The target is a MarR family transcriptional regulator from Actinomycetota, and the sequence used here may represent one domain of the protein. Its binding site is mostly helical, with short loops, and mixes aromatic and aliphatic side chains with polar and acidic ones. The binder is a nanobody of 118 residues.

Target sequence: MALDAQLTFADHMARFCARRYSYPPMVGRVLGYLAVCDSPAPTIAELSDALLASRSAIANAIATLESVGQVMRTRTAGERMDRISIDITSARGLGMDNAEYEELGALAREGLDVLRDAPPERRAVLSEIAAFTEFLTNRIPALYAEWQKEREVLIAAGEIPASPSEGPSA

Starting nanobody: QVQLQESGGGLVQAGGSLRLSCAASGYTFSIKVMGWYRQAPGKEREFVAAIRRNGRLFYADSVKGRFTISRDNAKNTVYLQMNSLKPEDTAVYYCAAFGGFMGMKPYWGQGTQVTVSS

In silico complex, binder last:
Amino acid sequence: MALDAQLTFADHMARFCARRYSYPPMVGRVLGYLAVCDSPAPTIAELSDALLASRSAIANAIATLESVGQVMRTRTAGERMDRISIDITSARGLGMDNAEYEELGALAREGLDVLRDAPPERRAVLSEIAAFTEFLTNRIPALYAEWQKEREVLIAAGEIPASPSEGPSA
Amino acid sequence: QVQLQESGGGLVQAGGSLRLSCAASGYTFSIKVMGWYRQAPGKEREFVAAIRRNGRLFYADSVKGRFTISRDNAKNTVYLQMNSLKPEDTAVYYCAAFGGFMGMKPYWGQGTQVTVSS
């Protein structure tokens, strides 16, 4: 049985993903519930019961999440249904990819070219965006390197579990 | 930015076939996954099929065995071959591409109508 706090968190994740990315709300709801539910790997039936949604709706949301690398399916020998878990590698690959900022910056500069003869006050918004995105694009690679060093410190301190794929010296 | 251009929709009789295409252009180096979603009137958009950059394929249970997704990397184009079509496959089909933060940021096409008559 899902706790109220777990369901509230799942709804917040649903709202975030729907608002930010236009995903169907069930996609974010399943992802959020998986992150906080008692079972590390519930079945589709268990998710259906907890989230009060049809098995087909749950399965479809999982297909989205699996396709983008956020969850994975496993099946234990002798079981009829797959179990669903969050793919921890997605959390380790938190996006320090600056392609989105480069794209926004390029678009802002395209707009500044449209406004090449406009007074400074008309150019202010796009100038701000172009400058900020250039700043981020220049800083993100170094920031990611800093995060990797900090991550190693946190692992050594036991604050983040080491990954099985991060074996000794390898 | 990424632009997606879909084609190939139309009217077809039950049991028939259609092939959808989606060409991606712009800053496509960040794209990790391309795929297809569909939306019938009064319903939420639902997953149909996807292909990762490494070639791994994903299908909704309702289309397994009938639909095939493929990719032409040279053209940055994804295809959806739809066979044994049923009236319940009637929907607007949207191309999707995913990248960005945690690979979850979608780019959506404008959609192409598929209508399957009984």

Residues are numbered sequentially along each chain, not by an antibody convention. All structures, and all verdicts on whether binding improves, weakens or holds, come from computation rather than measurement.

In the starting model, the nanobody's framework and CDR2 lie along the target helix running from N60 to V68. CDR3 reaches the target's Y21, Y23 and L94, while CDR1 touches target V68, A99 and E103. Each step modifies the best design so far and is compared with it.

Step 1 makes the CDR2 replacement F58->K, which is predicted to destabilize the complex. The phenylalanine rests against the target's E66 and S67. Lysine could in principle pair with that glutamate, but the variant yields no reliable binding geometry, so its contacts cannot be interpreted. The starting design is kept.

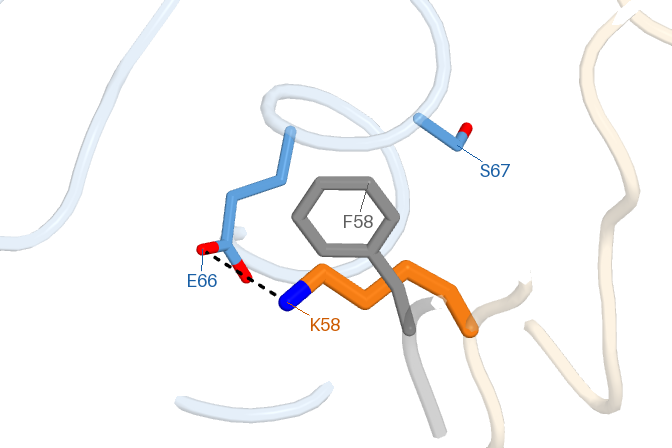
F58->K beside target E66 and S67, with the old side chain gray, the new one orange and target residues blue. These views use one predicted model apiece and draw its polar contacts as dashes; the description keeps to bonds found in a majority of the models.

Step 2, G103->L in CDR3, scores above the starting design. Glycine only grazes the target's V68, whereas leucine packs against it. Burying a hydrophobic side chain where there was none probably explains the gain, which comes even though the salt bridge between binder R56 and target E66 is lost. L103 is carried forward.

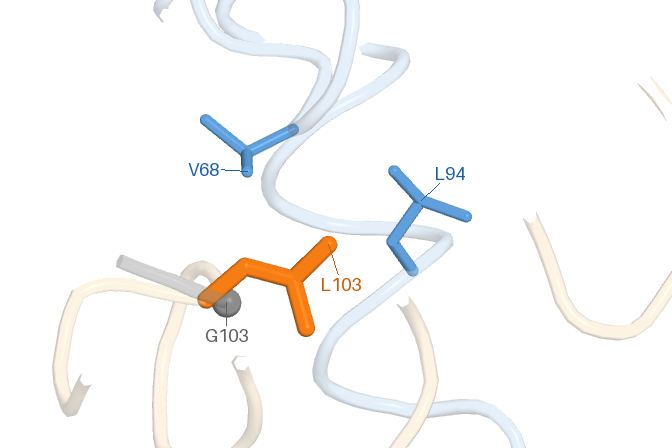
G103->L near target V68 and L94, with the old binder laid onto the new pose.

In step 3, P106->L in CDR3 raises predicted affinity. Proline lies against the target's Y21 and Y23. Leucine packs against target S22 and Y23 and forms a backbone-to-backbone hydrogen bond with Y21. Unlike proline, it has an amide hydrogen to donate, so it plausibly combines main-chain pairing with nonpolar contact. Binder L103 now also meets target Y21. This becomes the best design so far.

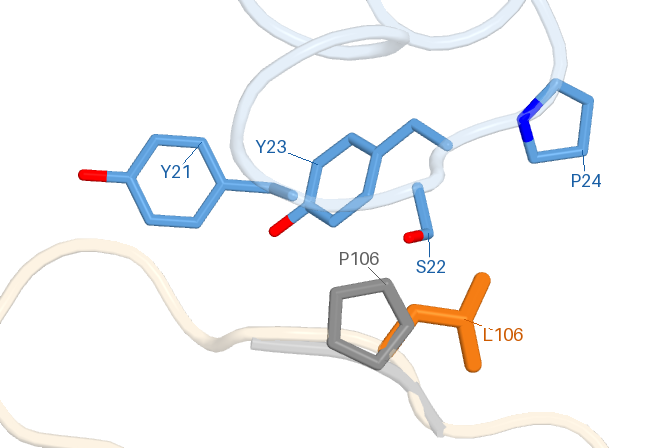
P106->L alongside target Y21, S22, Y23 and P24.

Step 4 introduces F98->W in CDR3, and predicted affinity is lower. Phenylalanine contacts the target's T64 and V68; tryptophan retains both and adds Y23. The contacts alone do not explain the decline, though the larger ring may fit the space less comfortably. F98 stays.

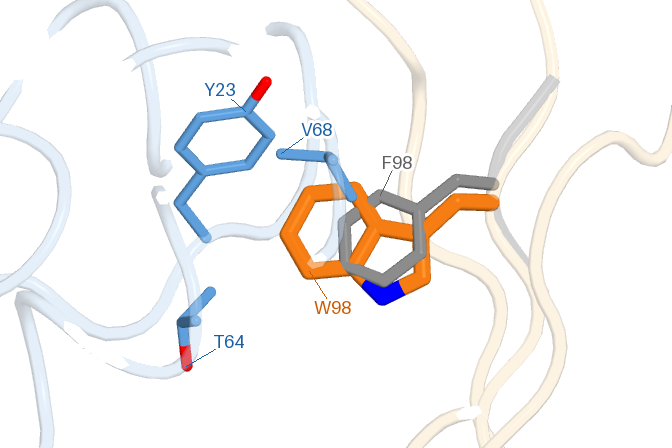
F98->W among target Y23, T64 and V68.

With L103->M in step 5, predicted affinity is essentially unchanged. Methionine preserves leucine's contact with the target's Y21 and also reaches Y23, while a salt bridge between binder R53 and target E100 disappears. This aromatic patch seems to accept either hydrophobic side chain, and leucine is retained.

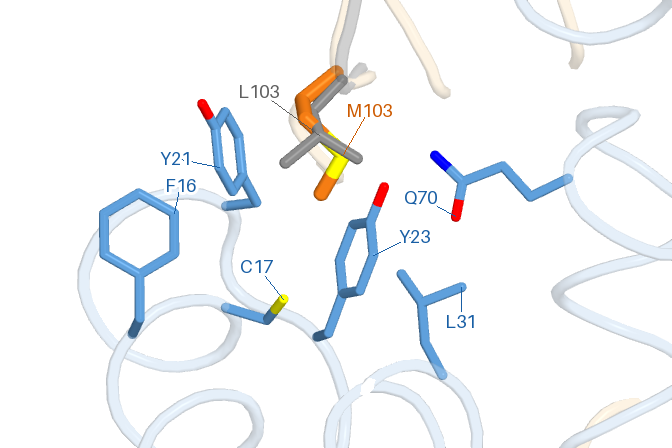
L103->M near target Y21, Y23, L31 and Q70.

Step 6 combines F29->L/F58->N, in CDR1 and CDR2, and scores below the best design so far. Residue 29 moves from the target's Y101 to its E103 and L104. At position 58, ring packing on target E66 and S67 gives way to hydrogen bonds with S67 and the A63 backbone, and binder F47 loses its packing on that helix. The new polar bonds may be poor compensation, but the two effects cannot be separated here. Neither replacement is kept.

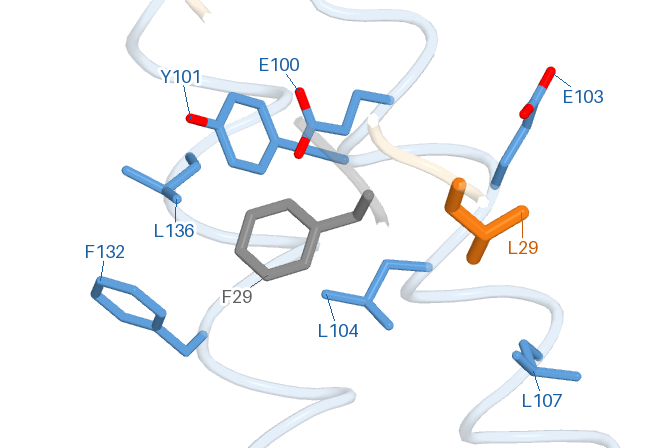
F29->L near target E100, Y101, E103 and L104.

Step 7, L103->V, scores about level with the best design so far. Valine still packs against the target's Y21, suggesting that a shorter, branched hydrophobic group is enough here. With no predicted advantage from the change, L103 remains.

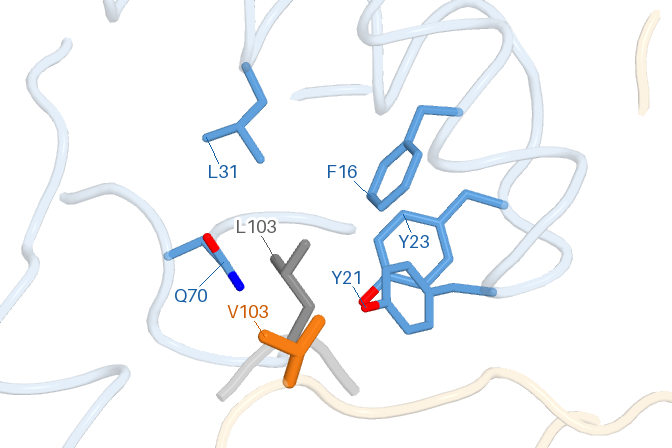
L103->V near target F16, Y21 and Y23.

In step 8, L106->T is predicted to destabilize the complex greatly. Threonine hydrogen-bonds to the backbone of the target's Y21, but leucine's main-chain pairing and its packing on target S22 and Y23 are gone, and the nanobody shifts on the target. A small, polar, beta-branched residue apparently cannot hold this loop as leucine does. The replacement is discarded.

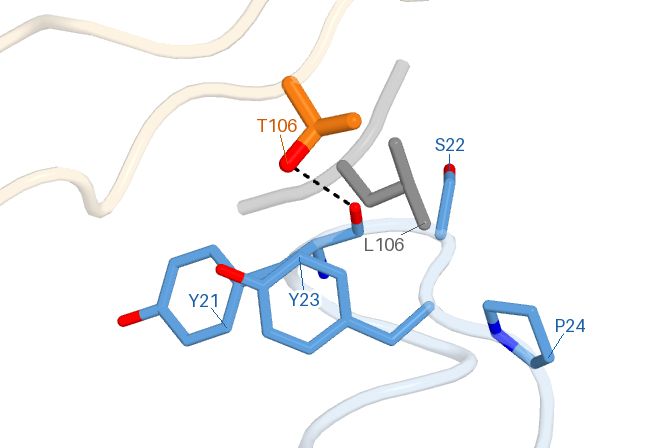
L106->T beside target Y21, S22, Y23 and P24.

Step 9 pairs F29->L/G99->T, in CDR1 and CDR3, and is predicted to stabilize the complex. In place of phenylalanine's contact with target Y101, leucine nestles against target E100, E103 and L104. Binder residue 99 has no persistent target contact before or after, although threonine could restrict the flexibility of CDR3. In that loop, M102 gains contact with target I88 and L103 with target Y23. Neither replacement is tested alone, so the credit belongs to the pair, and both are carried forward.

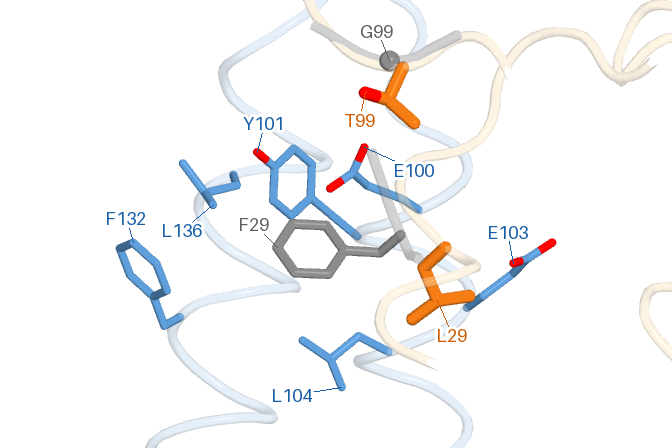
F29->L/G99->T, shown with target E100, Y101, E103 and L104.

Step 10 makes F58->E/K105->Y, in CDR2 and CDR3, and predicted affinity is much lower. Replacing lysine removes a positive charge near the target's R20, and tyrosine hydrogen-bonds to and packs on that arginine while keeping contact with target Y21. Glutamate at 58, however, touches target S67 but sets a negative charge beside target E66. That repulsion and the missing ring are plausible causes, although the tyrosine's own effect is unknown. Both replacements are dropped.

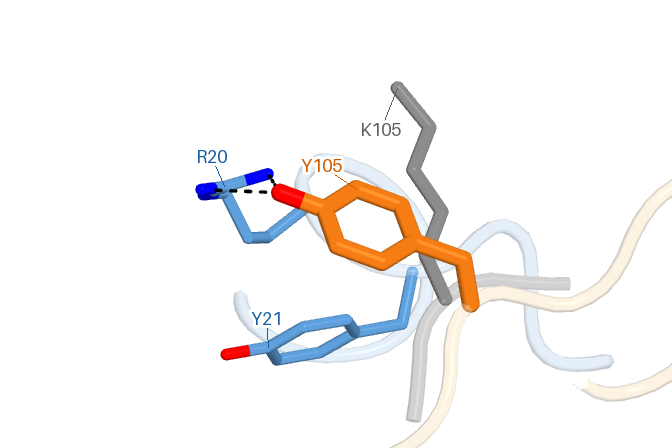
K105->Y next to target R20 and Y21.

The design from step 11, R52->S/F101->L in CDR2 and CDR3, scores below the best design so far. Arginine hydrogen-bonds to the backbone of the target's E66 and S67, whereas the short serine makes no lasting contact. Phenylalanine packs on target G95 and M96, whereas leucine only brushes target E100 and Y101. Either loss could account for the result, and the original residues stay.

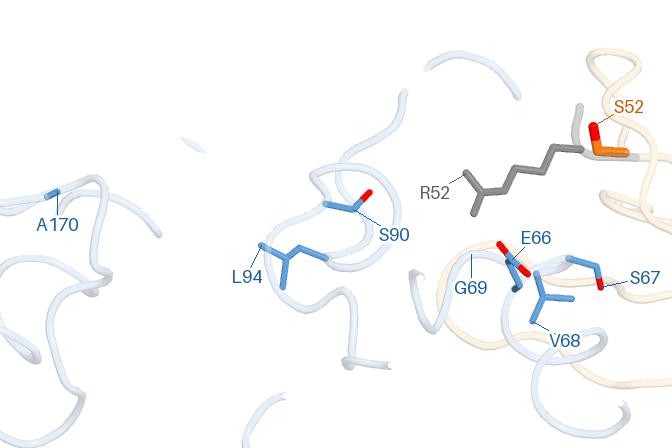
R52->S near target E66, S67, V68 and G69.

In step 12, F58->L lowers predicted affinity. Leucine keeps the contacts with target E66 and S67 and adds A63, but binder F47 no longer packs on target T64. Hydrophobicity alone seems insufficient: a flat ring may cover this helix surface better. F58 is retained.

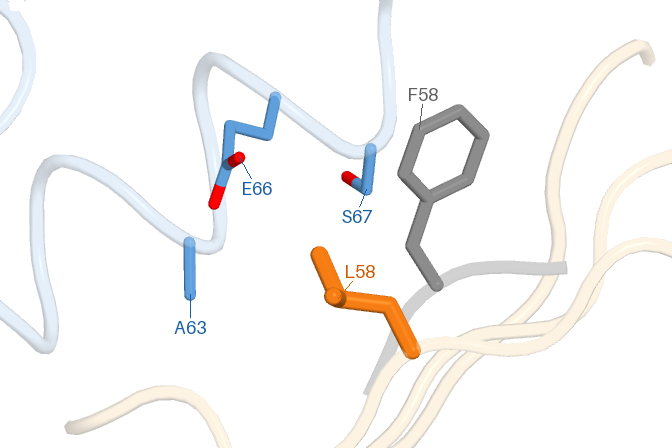
F58->L against target A63, E66 and S67.

Step 13, F58->V, is predicted to destabilize the complex. Valine touches the target's A63 and S67 but not E66, and the binder's V33 and Y37 lose packing on the same helix. This again suggests that the broad phenyl ring helps seat the nanobody, and valine is not adopted.

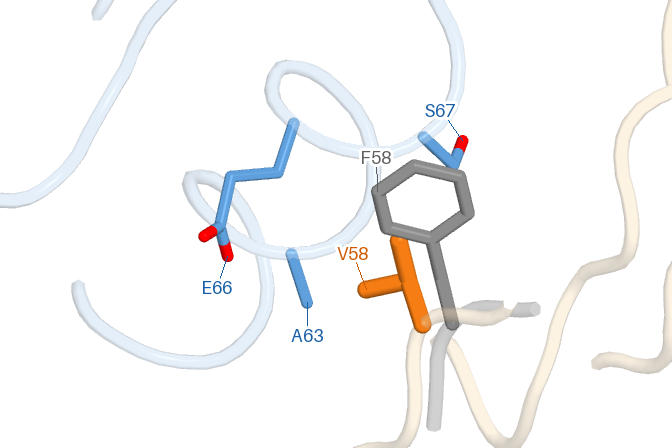
F58->V against target A63, E66 and S67.

Step 14 applies L103->G, and predicted affinity falls. Leucine packs against the target's Y21 and Y23, which glycine scarcely reaches, and the backbone hydrogen bond from binder M102 to target Q70 is lost. Together with steps 2, 5 and 7, this suggests that the position needs a hydrophobic side chain but tolerates several shapes. L103 stays.

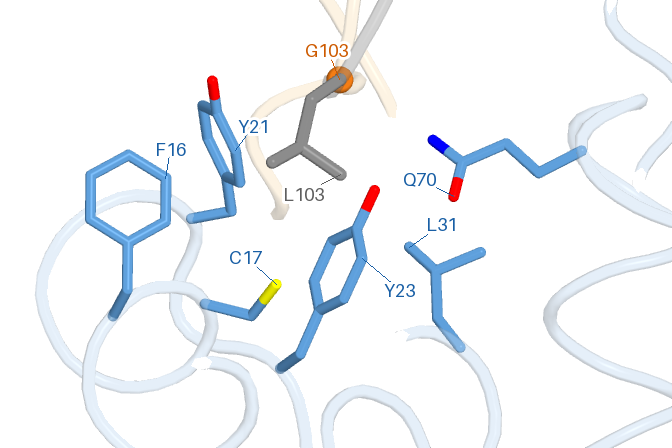
L103->G near target Y21, Y23, L31 and Q70.

Step 15, K32->R/F58->T in CDR1 and CDR2, scores far below the best design so far. Residue 32 exchanges lysine's hydrogen bond to the target's G95 backbone for a salt bridge with target E100. Threonine at 58 keeps contact with target S67 but loses E66. The decline agrees with the other substitutions of F58, though arginine may share responsibility. The pair is rejected.

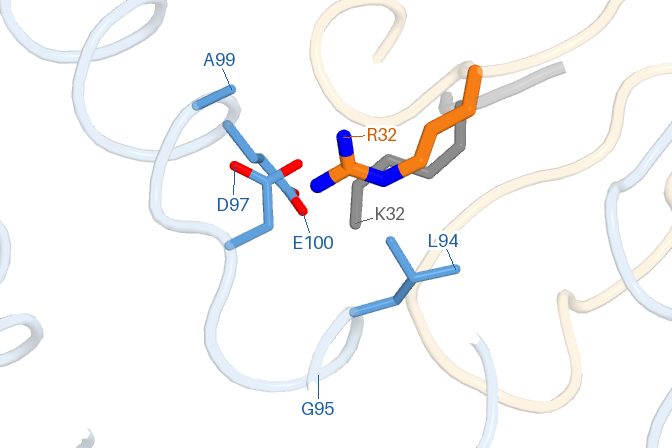
K32->R near target G95, D97 and E100.

In step 16, the CDR3 replacement G100->N is predicted to destabilize the complex. Glycine lies only lightly against the target's G95. Asparagine packs on and hydrogen-bonds to target D97, but the nanobody shifts, and binder R53 loses its contact with target A99 and its salt bridge to target E103. Accommodating a side chain here seems to cost more than the new bond returns, so glycine remains.

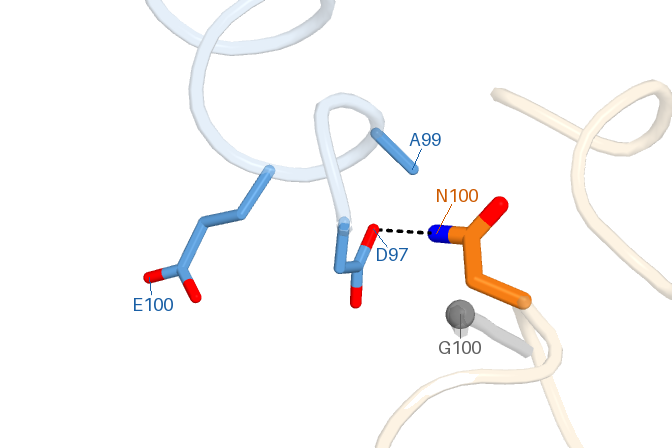
G100->N near target D97, A99 and E100, with the old binder laid onto the new pose.

Step 17 combines K32->R/K105->L, and predicted affinity is lower. Arginine forms a salt bridge with the target's D97 in place of lysine's bond to the G95 backbone. Leucine at 105 keeps contact with target Y21 and removes the like charge near target R20. Both changes look reasonable locally, yet binder F47, R53 and M102 all lose some packing. The cause cannot be assigned to either replacement, and both lysines are kept.

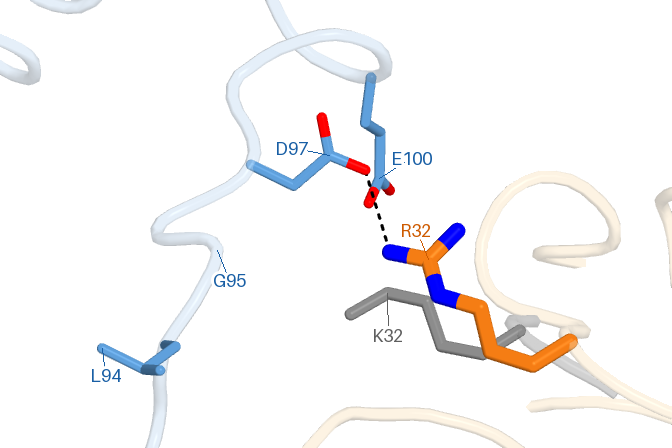
K32->R near target L94, G95, D97 and E100.

Step 18, F98->Y, scores below the best design so far. Phenylalanine now packs on the target's Y23 and V68, while tyrosine retains only V68, and binder V33, Y37 and L103 each lose packing. As with tryptophan, a larger and more polar ring seems to suit this space less well. F98 remains.

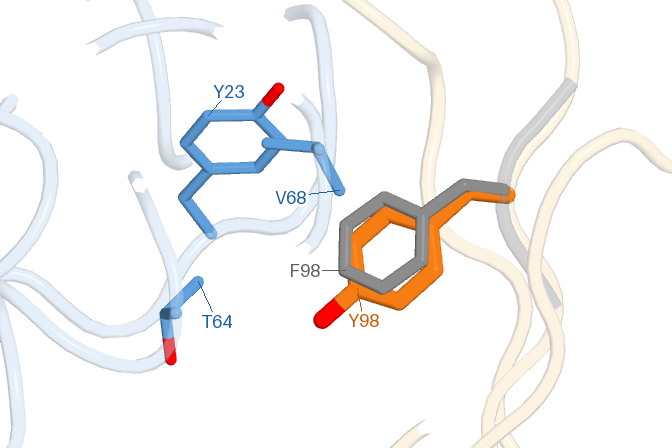
F98->Y among target Y23, T64 and V68.

The best design overall is that of step 9, carrying F29->L/G99->T/G103->L/P106->L. It scores far above the starting nanobody, and its interface is predicted with confidence.

Final nanobody: QVQLQESGGGLVQAGGSLRLSCAASGYTLSIKVMGWYRQAPGKEREFVAAIRRNGRLFYADSVKGRFTISRDNAKNTVYLQMNSLKPEDTAVYYCAAFTGFMLMKLYWGQGTQVTVSS

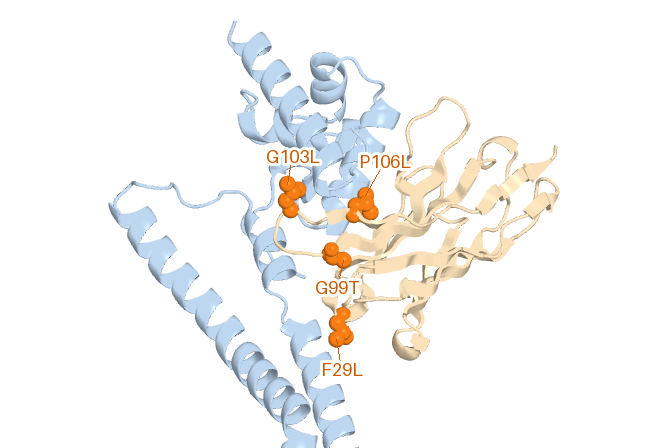
The final complex, with the target pale blue, the binder pale orange and the side chains that differ from the start as orange spheres.

The predictions favor a binder that covers the target's Y21 and Y23 with hydrophobic CDR3 residues. Binder position 103 accepts leucine, methionine or valine, and position 106 does best with leucine, which supplies both packing and a backbone hydrogen bond. Along the target helix from N60 to V68, the models prefer phenylalanine at binder positions 58 and 98, accompanied by Y37, F47 and the hydrogen bonds of R52. Toward the target's G95 to L104, they favor binder L29 together with T99 and a glycine at 100; K32 and F101 also make contact there, but are only varied in combination.

The predictions argue against glycine at binder position 103, proline or threonine at 106, tryptophan or tyrosine at 98, and aliphatic, polar or charged substitutes for F58. They also caution against giving up established packing for a new hydrogen bond or salt bridge, since such gains repeatedly accompany lower predicted affinity on this target.